# Side-chain changes in a nanobody designed against an anti-sigma factor antagonist

The nanobody covered a largely helical surface of the target, an anti-sigma factor antagonist, together with the adjoining loops. This surface mixed exposed hydrophobic side chains with polar and charged ones. All complexes of target and binder were modeled, so the structures and binding outcomes are predictions rather than measurements.

Target sequence: MATDTAHTRGPTTPAEPGRNVVRVSGEMDLEHAEELRASLRAALTRAPAGSDVVVDLQNSSFCDSSGLNVLLSARLWALERGQNLILAAPSHQMIRILELTEADRLFTYVPGIPG

Starting nanobody sequence: QVQLQESGGGLVQAGGSLRLSCAASGRTSSIYAVGWFRKAPGKEREFVAAIMISNGTTYYADSVKGRFAFSRDNAKNTVYLQMNSLKPEDTAVYYCVALASVETYDGGYRRKKYWGQGTQVTVSS

Predicted starting complex, target first:
Amino acid sequence: MATDTAHTRGPTTPAEPGRNVVRVSGEMDLEHAEELRASLRAALTRAPAGSDVVVDLQNSSFCDSSGLNVLLSARLWALERGQNLILAAPSHQMIRILELTEADRLFTYVPGIPG
Amino acid sequence: QVQLQESGGGLVQAGGSLRLSCAASGRTSSIYAVGWFRKAPGKEREFVAAIMISNGTTYYADSVKGRFAFSRDNAKNTVYLQMNSLKPEDTAVYYCVALASVETYDGGYRRKKYWGQGTQVTVSS
Repeated sequence: MATDTAHTRGPTTPAEPGRNVVRVSGEMDLEHAEELRASLRAALTRAPAGSDVVVDLQNSSFCDSSGLNVLLSARLWALERGQNLILAAPSHQMIRILELTEADRLFTYVPGIPG
Repeated sequence: QVQLQESGGGLVQAGGSLRLSCAASGRTSSIYAVGWFRKAPGKEREFVAAIMISNGTTYYADSVKGRFAFSRDNAKNTVYLQMNSLKPEDTAVYYCVALASVETYDGGYRRKKYWGQGTQVTVSS
């Protein structure tokens, strides 16, 4: 049922109304960690099974241990559901943090959200 | 261009403490981050703790948060991992890692990792 529906969609540049995007604005830190966690959980729950959720990082330049752990835990939860998190437009600082922790291999990256 | 020397590993009973040290030498001014990873038999290498030098932000794996504490001595180019309330599942070889910005042959820069030799930590039940 769902595979047939997804397979029969035909646009070459799909419009993305209702695409599961979590836009991060500001710091991914202890103060904002639970809000980010809730947003990721909601997006993953709303997304069809096997589909991905995009985390738009273009307006986020800081991430501490709490923020990183929220992303990592959300990725694990997504994998249990056959989904992935895609990181869009991560800052140079975010890339360094991901390399530092060797978490860079755990995500898919795109330069930005297609417009 | 960067060498790392770990020390402080050993055998300790569950509930005990150890302090690991990682001394860096060579072109240490190029280092922008330092951290610790561990590898236990039959498991993949896992992240433990780290610090981003530029802003001092520390990162901990959830499994060690509250029990392990990262610190550093800039004058000695040395970082420490204080490990408290140790558990048998903490048994592993612990590796220090440094991330540095190094020159490429075309005049640009790329990021490079340097690893220490590892120090064994064994926690008996």

Residues are numbered sequentially along each chain, not by an antibody scheme. Every change was made in the binder, on the running best at that point; CDR1, CDR2 and CDR3 are its variable loops.

Trial 1. Changing Ser54 to Asn and Tyr59 to Phe, both in CDR2, gave a variant that underperformed the starting design in silico. Ser54 had only grazed target Gln93, whereas Tyr59 had hydrogen-bonded to the backbone of target Cys63 and packed against Asp64, Ser65 and Ile97. The variant could not be placed reliably on the target, perhaps because Phe lacks the hydroxyl for that bond.

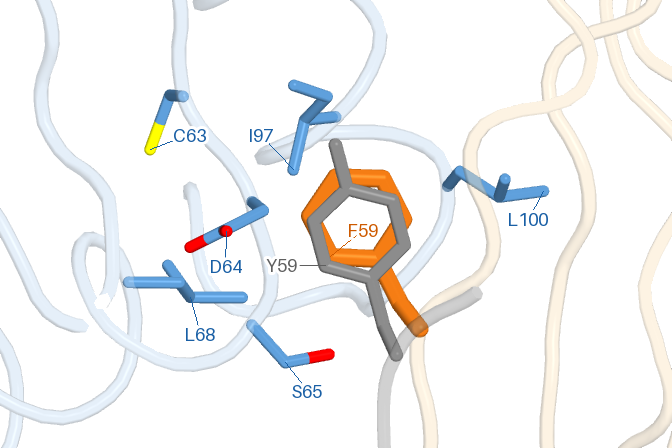
Tyr59 to Phe near target Cys63, Asp64, Ser65 and Ile97, with the old side chain in gray, the new one in orange and target residues in blue. Here and below, any dashes link polar atoms that lie close in one sampled model; the text follows the consensus of the predictions, so the two can differ.

Trial 2. With Tyr32 to Phe in CDR1 and Tyr59 to His, the design underperformed by a wide margin in silico. Tyr32 had rested against target Arg96. No dependable binding mode emerged; His can form hydrogen bonds, but may be too short to reach the target backbone as Tyr59 did.

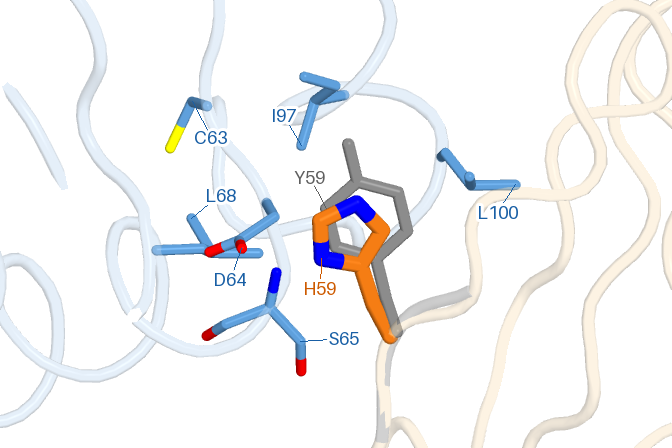
Tyr59 to His, laid onto the earlier design's pose, near target Cys63, Asp64, Ser65 and Ile97.

Trial 3. Tyr109 to Ala and Arg111 to Phe, both in CDR3, together outperformed the starting design in silico and became the running best. Position 109 made no lasting contact in either form. Position 111 traded a salt bridge with target Glu99 for packing against target Arg96, whose flat, charged end can suit an aromatic ring. Contacts with target Leu100 shifted from binder Ala33 and Ala50 to Phe37 and Val97, and binder Leu99 replaced Met52 against Arg96. The gain could not be assigned to either change alone.

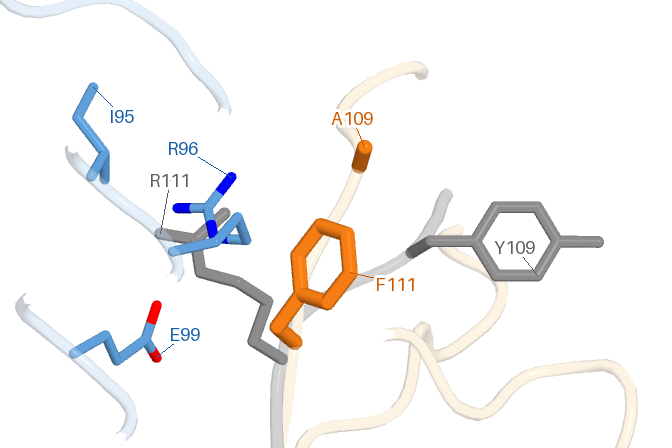
Arg111 to Phe and Tyr109 to Ala, with target Ile95, Arg96 and Glu99.

Trial 4. Thr57 to Ile in CDR2, paired with Lys113 to Arg in CDR3, underperformed the running best in silico. Position 57 moved from target Asp64 to Phe62, a reasonable partner for Ile. Arg113 kept the salt bridge to target Glu102 and added a hydrogen bond to the Glu99 backbone, but came close to target Arg105. Repulsion between the two arginines may have outweighed the new contacts.

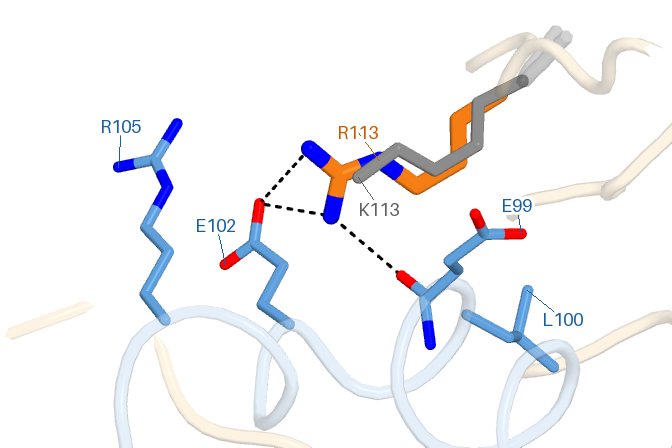
Lys113 to Arg beside target Glu99, Glu102 and Arg105.

Trial 5. A CDR2 variant carrying Met52 to Tyr, Thr57 to Val, Thr58 to His and Tyr59 to Val underperformed badly in silico. Met52 had packed on target Ile97 and Thr57 on Asp64, while Thr58 had only brushed Ser65. Tyr59 had by now added contact with target Leu68 and a hydrogen bond to Gln93. Val could hardly span that site, a possible reason why the variant's placement was uncertain.

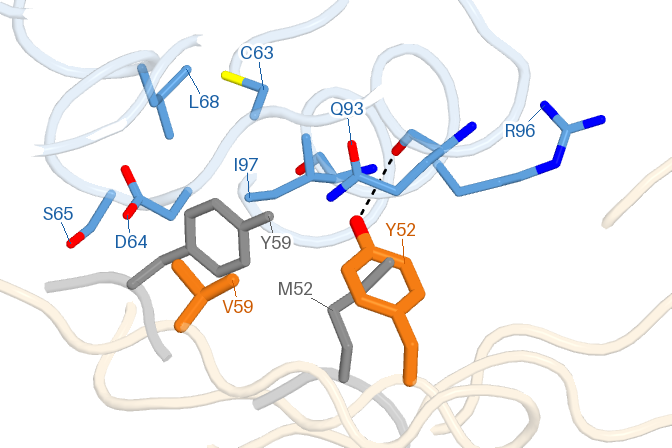
Tyr59 to Val and Met52 to Tyr, with target Cys63, Ser65, Gln93 and Ile97.

Trial 6. The CDR3 changes Val97 to Leu and Lys113 to Arg underperformed heavily in silico. Binder Val97 had lain against target Leu100, and Lys113 had paired with target Glu102. Both replacements kept the chemistry but added bulk, so crowding was conceivable, though no reliable complex was available to show it.

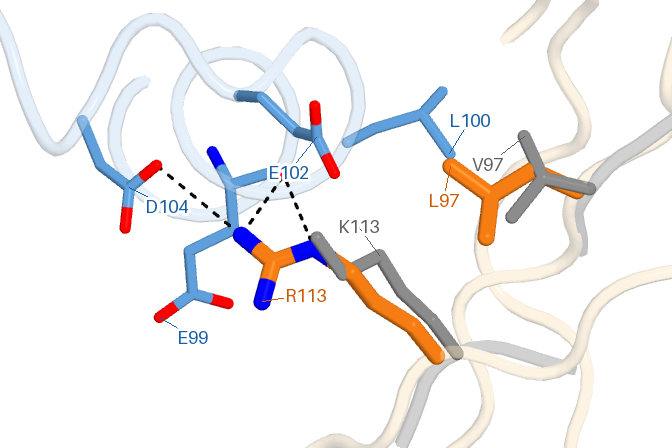
Lys113 to Arg and Val97 to Leu near target Glu99, Leu100 and Glu102.

Trial 7. Ala33 to Gly in CDR1, Ile51 to Trp and Thr57 to Ile in CDR2, and Phe111 back to Arg jointly outperformed the running best in silico, and all were carried forward. Ile57 reached target Phe62 while keeping the contact with Asp64, and Arg111 restored the salt bridge to target Glu99. Gly33 and Trp51 only skimmed target Leu100, against which binder Ala50 and Met52 now packed in place of Phe37 and Val97. Added hydrophobic contact and the recovered charge pair may both have helped. Ile57 had also appeared in trial 4, so it was not necessarily the cause of that loss.

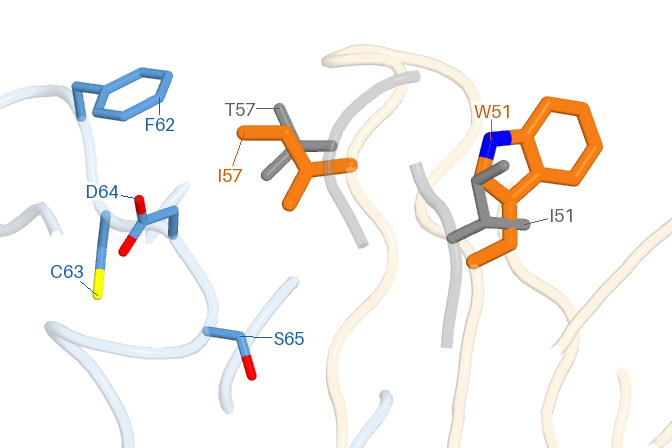
Thr57 to Ile and Ile51 to Trp, with target Phe62, Cys63, Asp64 and Ser65.

Trial 8. Combining Trp51 to Asn, Ser54 to Gly and Tyr59 to Ile with Ser101 to Arg in CDR3 produced a design that underperformed sharply in silico. Ile59 still touched target Asp64, Ser65 and Ile97, but lost Leu68 and the hydrogen bond to Cys63. Binder Tyr60 also lost its backbone hydrogen bond to target Asn69. The other changed positions had been marginal at the interface, so the loosening around position 59 was the likeliest explanation.

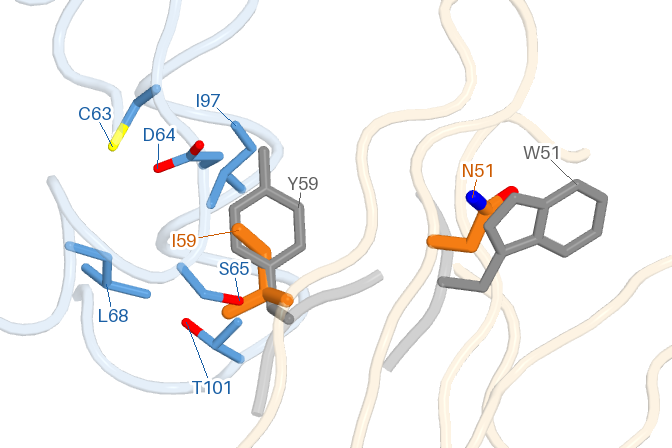
Tyr59 to Ile and Trp51 to Asn, with target Cys63, Ser65, Leu68 and Ile97.

Trial 9. Ile57 to Val, Tyr59 to Ala, Ser101 to Gln and Lys113 to Asn underperformed severely in silico as a set. They shortened the side chain against target Phe62, removed the ring beside target Cys63 and neutralized the partner of target Glu102; binder Ser101 had had little contact to lose. Any of these losses might explain why no convincing complex was modeled.

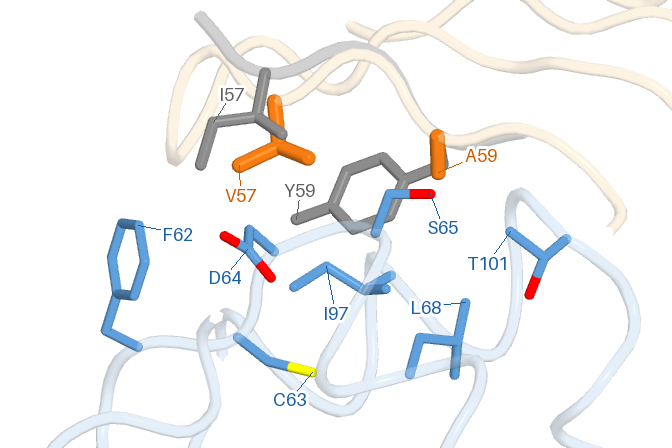
Tyr59 to Ala and Ile57 to Val, laid onto the earlier design's pose, near target Phe62, Cys63 and Asp64.

Trial 10. When Tyr32 was changed to Lys and Tyr59 to Ser, the design underperformed greatly in silico. Its position on the target was unresolved. Lys put a positive charge where Tyr32 had met target Arg96, and Ser offered a hydroxyl without the ring that had presumably carried it to target Cys63.

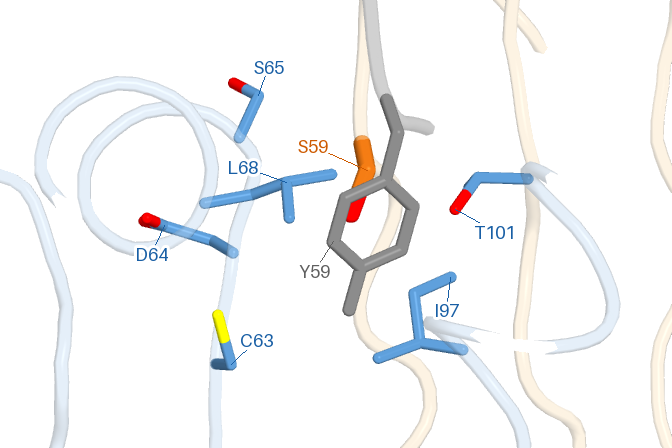
Tyr59 to Ser near target Cys63, Ser65, Leu68 and Ile97.

Trial 11. Val34 to Arg in CDR1, together with Tyr59 to Phe, underperformed in silico. Position 34 stayed at the fringe of target Leu100. Phe59 retained packing on target Asp64, Ser65 and Ile97 but lost Leu68 and the bond to Cys63. As in trial 1, the setback was smaller than with the other replacements of Tyr59, suggesting that the ring did part of the work and the hydroxyl completed it.

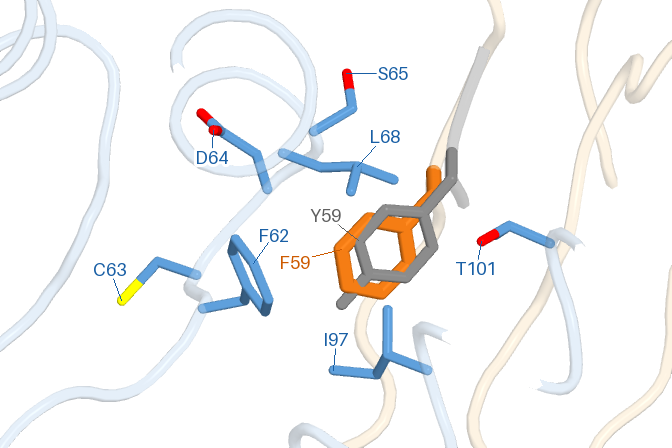
Tyr59 to Phe near target Cys63, Asp64, Leu68 and Ile97.

Trial 12. The variant with Tyr32 to Trp, Ser54 to Lys, Tyr59 to Arg and Arg111 to Lys underperformed by a large margin in silico. It had no trustworthy pose, leaving the former contacts with target Arg96, Gln93 and Glu99 impossible to follow. A charged, flexible Arg59 was probably a poor match for the site that Tyr had filled against target Leu68 and Ile97.

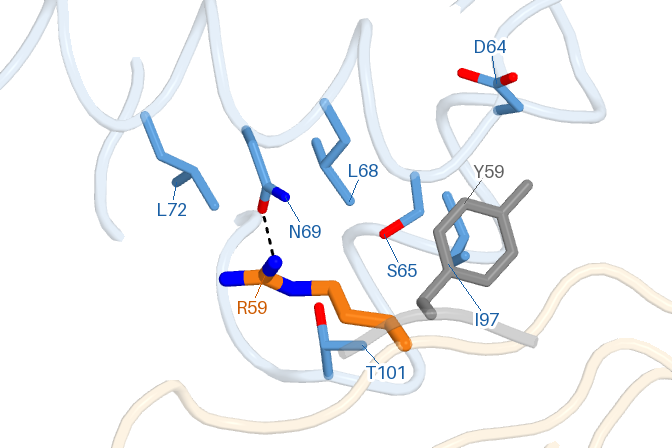
Tyr59 to Arg near target Asp64, Ser65, Leu68 and Ile97.

Trial 13. With Tyr32 to Leu and Met52 to Tyr, the design outperformed the running best in silico and replaced it. Leu32 largely withdrew from target Arg96. Tyr52 kept the packing of Met against target Arg96, Ile97 and Leu100, and added both packing and a hydrogen bond with Gln93. A ring with a polar tip plausibly suited this hydrophobic patch and its polar edge, although the two changes were not separated. Tyr52 had also been present in trial 5, but there Tyr59 was missing.

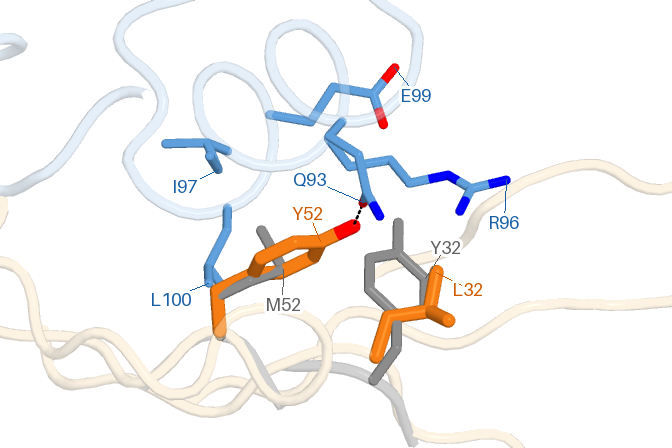
Met52 to Tyr and Tyr32 to Leu, with target Gln93, Arg96, Ile97 and Leu100.

Trial 14. Tyr52 to Asn, Ile57 to Tyr, Leu99 to Phe in CDR3 and Arg111 to Lys underperformed steeply in silico when combined. Asn52 still hydrogen-bonded to target Gln93 but no longer reached Ile97, and Tyr57 kept target Phe62 but lost Asp64. Binder Phe99 shifted from target Arg96 to Glu99 while staying on Leu100, and Lys111 touched Glu99 without forming the salt bridge. The Gln93 bond apparently could not compensate for thinner packing and a lost charge pair.

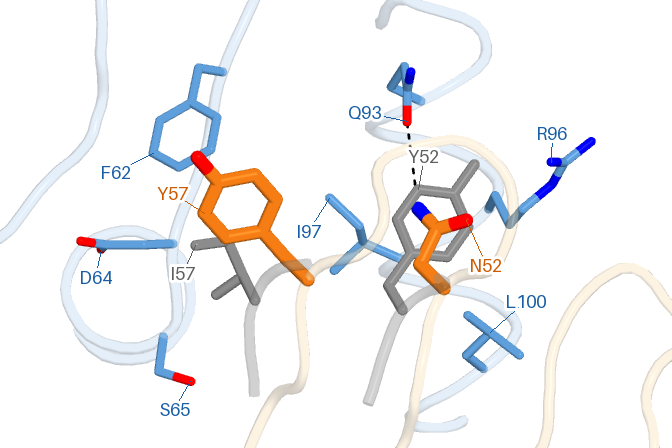
Tyr52 to Asn and Ile57 to Tyr, with target Phe62, Asp64, Gln93 and Ile97.

Trial 15. Changing Tyr52 to Phe, Thr58 to Asn, Tyr59 to Glu and Arg111 to Asn left the design underperforming badly in silico. The changes removed the groups that had bonded to target Gln93, Cys63 and Glu99, and introduced an acid near target Asp64. These were possible reasons for the lack of a well-defined complex.

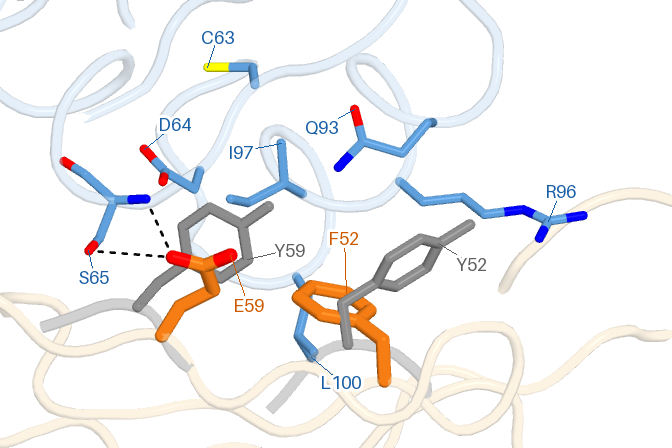
Tyr59 to Glu and Tyr52 to Phe, with target Cys63, Asp64, Gln93 and Ile97.

Trial 16. Trp51 to Phe with Tyr59 to His underperformed heavily in silico. Position 51 remained peripheral. His59 lay against target Phe62, Ser65 and Ile97 without the bond to Cys63. Around it, binder Ile57 lost target Phe62, Tyr52 lost Leu100, and Tyr60 lost its backbone bond to Ser65. The smaller ring seemed to unsettle this whole stretch of the binder.

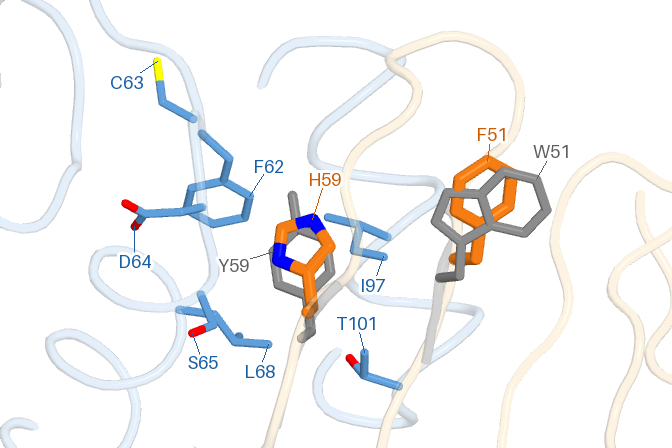
Tyr59 to His and Trp51 to Phe, with target Phe62, Cys63, Ser65 and Ile97.

Trial 17. A design with Tyr52 to Ala and Leu99 to Val underperformed the running best in silico. Ala52 gave up target Gln93, Arg96 and Ile97 and scarcely reached Leu100. Binder Val99 kept target Leu100 but lost Arg96, and Arg111 no longer packed on target Glu99. The shorter side chains probably left this helix insufficiently covered.

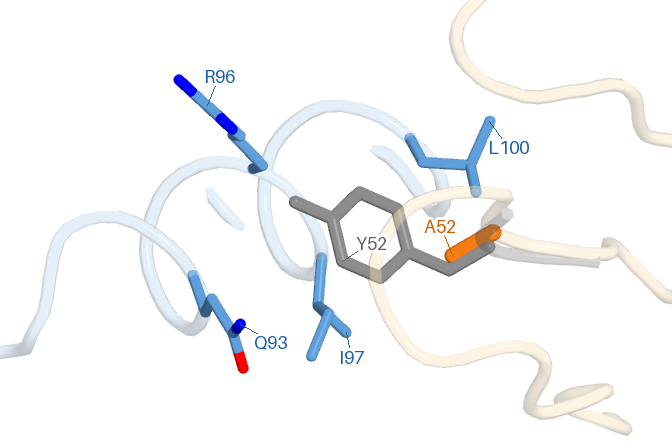
Tyr52 to Ala facing target Gln93, Arg96, Ile97 and Leu100.

Trial 18. Tyr59 to Trp and Lys113 to Arg together underperformed severely in silico. Lys113 had bonded to both target Glu102 and the Glu99 backbone. The variant found no reliable placement. Trp may have been too broad for the site beside target Cys63, and Arg113 may again have approached target Arg105.

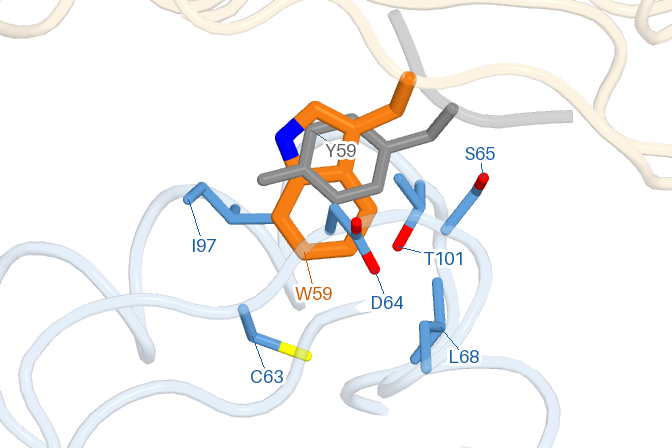
Tyr59 to Trp near target Cys63, Ser65, Leu68 and Ile97.

Trial 19. The combination of Tyr52 to Phe, Thr58 to Ile, Tyr59 to Thr and Arg111 to Lys underperformed greatly in silico. Its binding mode was uncertain. Phe52 could not hydrogen-bond to target Gln93, Thr59 was probably too short to replace Tyr at target Cys63, and Lys111 had already failed to hold the Glu99 salt bridge in trial 14.

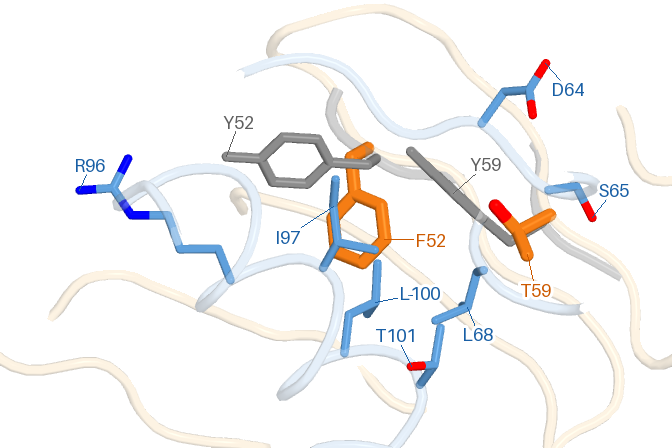
Tyr59 to Thr and Tyr52 to Phe, laid onto the earlier design's pose, with target Asp64, Ser65, Arg96 and Ile97.

The best design overall came from trial 13. It far outperformed the starting design in silico and had a confidently predicted interface. It carried Tyr32 to Leu, Ala33 to Gly, Ile51 to Trp, Met52 to Tyr, Thr57 to Ile and Tyr109 to Ala, with Arg restored at position 111.

Final sequence: QVQLQESGGGLVQAGGSLRLSCAASGRTSSILGVGWFRKAPGKEREFVAAWYISNGITYYADSVKGRFAFSRDNAKNTVYLQMNSLKPEDTAVYYCVALASVETYDGGARRKKYWGQGTQVTVSS

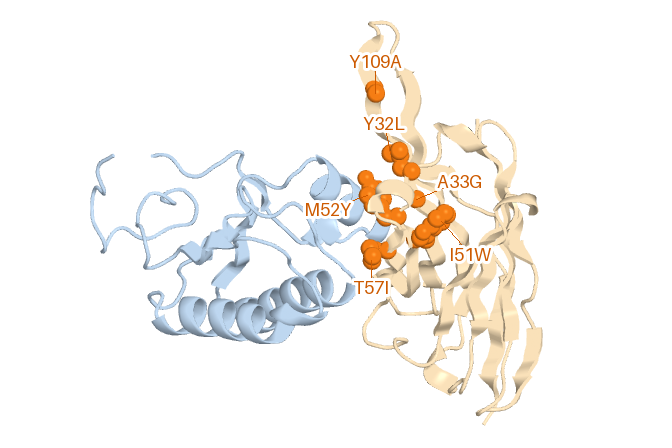
The whole final complex, with the target in pale blue, the binder in pale orange and side chains that differ from the start as orange spheres.

For this target, the predictions favored above all a Tyr at binder position 59, with a ring to cover target Ser65, Leu68 and Ile97 and a hydrogen bond to the Cys63 backbone. Every variant that replaced it underperformed, although each also carried other changes. They further favored Tyr52 across target Gln93, Arg96, Ile97 and Leu100, Ile57 against target Phe62, and Leu99 against target Arg96 and Leu100.

The target's acidic residues were best matched by Arg111 at Glu99 and by Lys113 and framework Arg45 at Glu102, though Phe111 was also tolerated. The unchanged framework supplied further packing, from Phe37, Phe47 and Trp115 around target Thr101 and Glu102, and hydrogen bonds from Tyr60, Asp62 and Lys65 to target Ser65, Ser66 and Asn69. With the caveat that no change was tested alone, the predictions argued against replacing Tyr59, shrinking position 52, placing Lys at 111, or extending position 113 to Arg near target Arg105.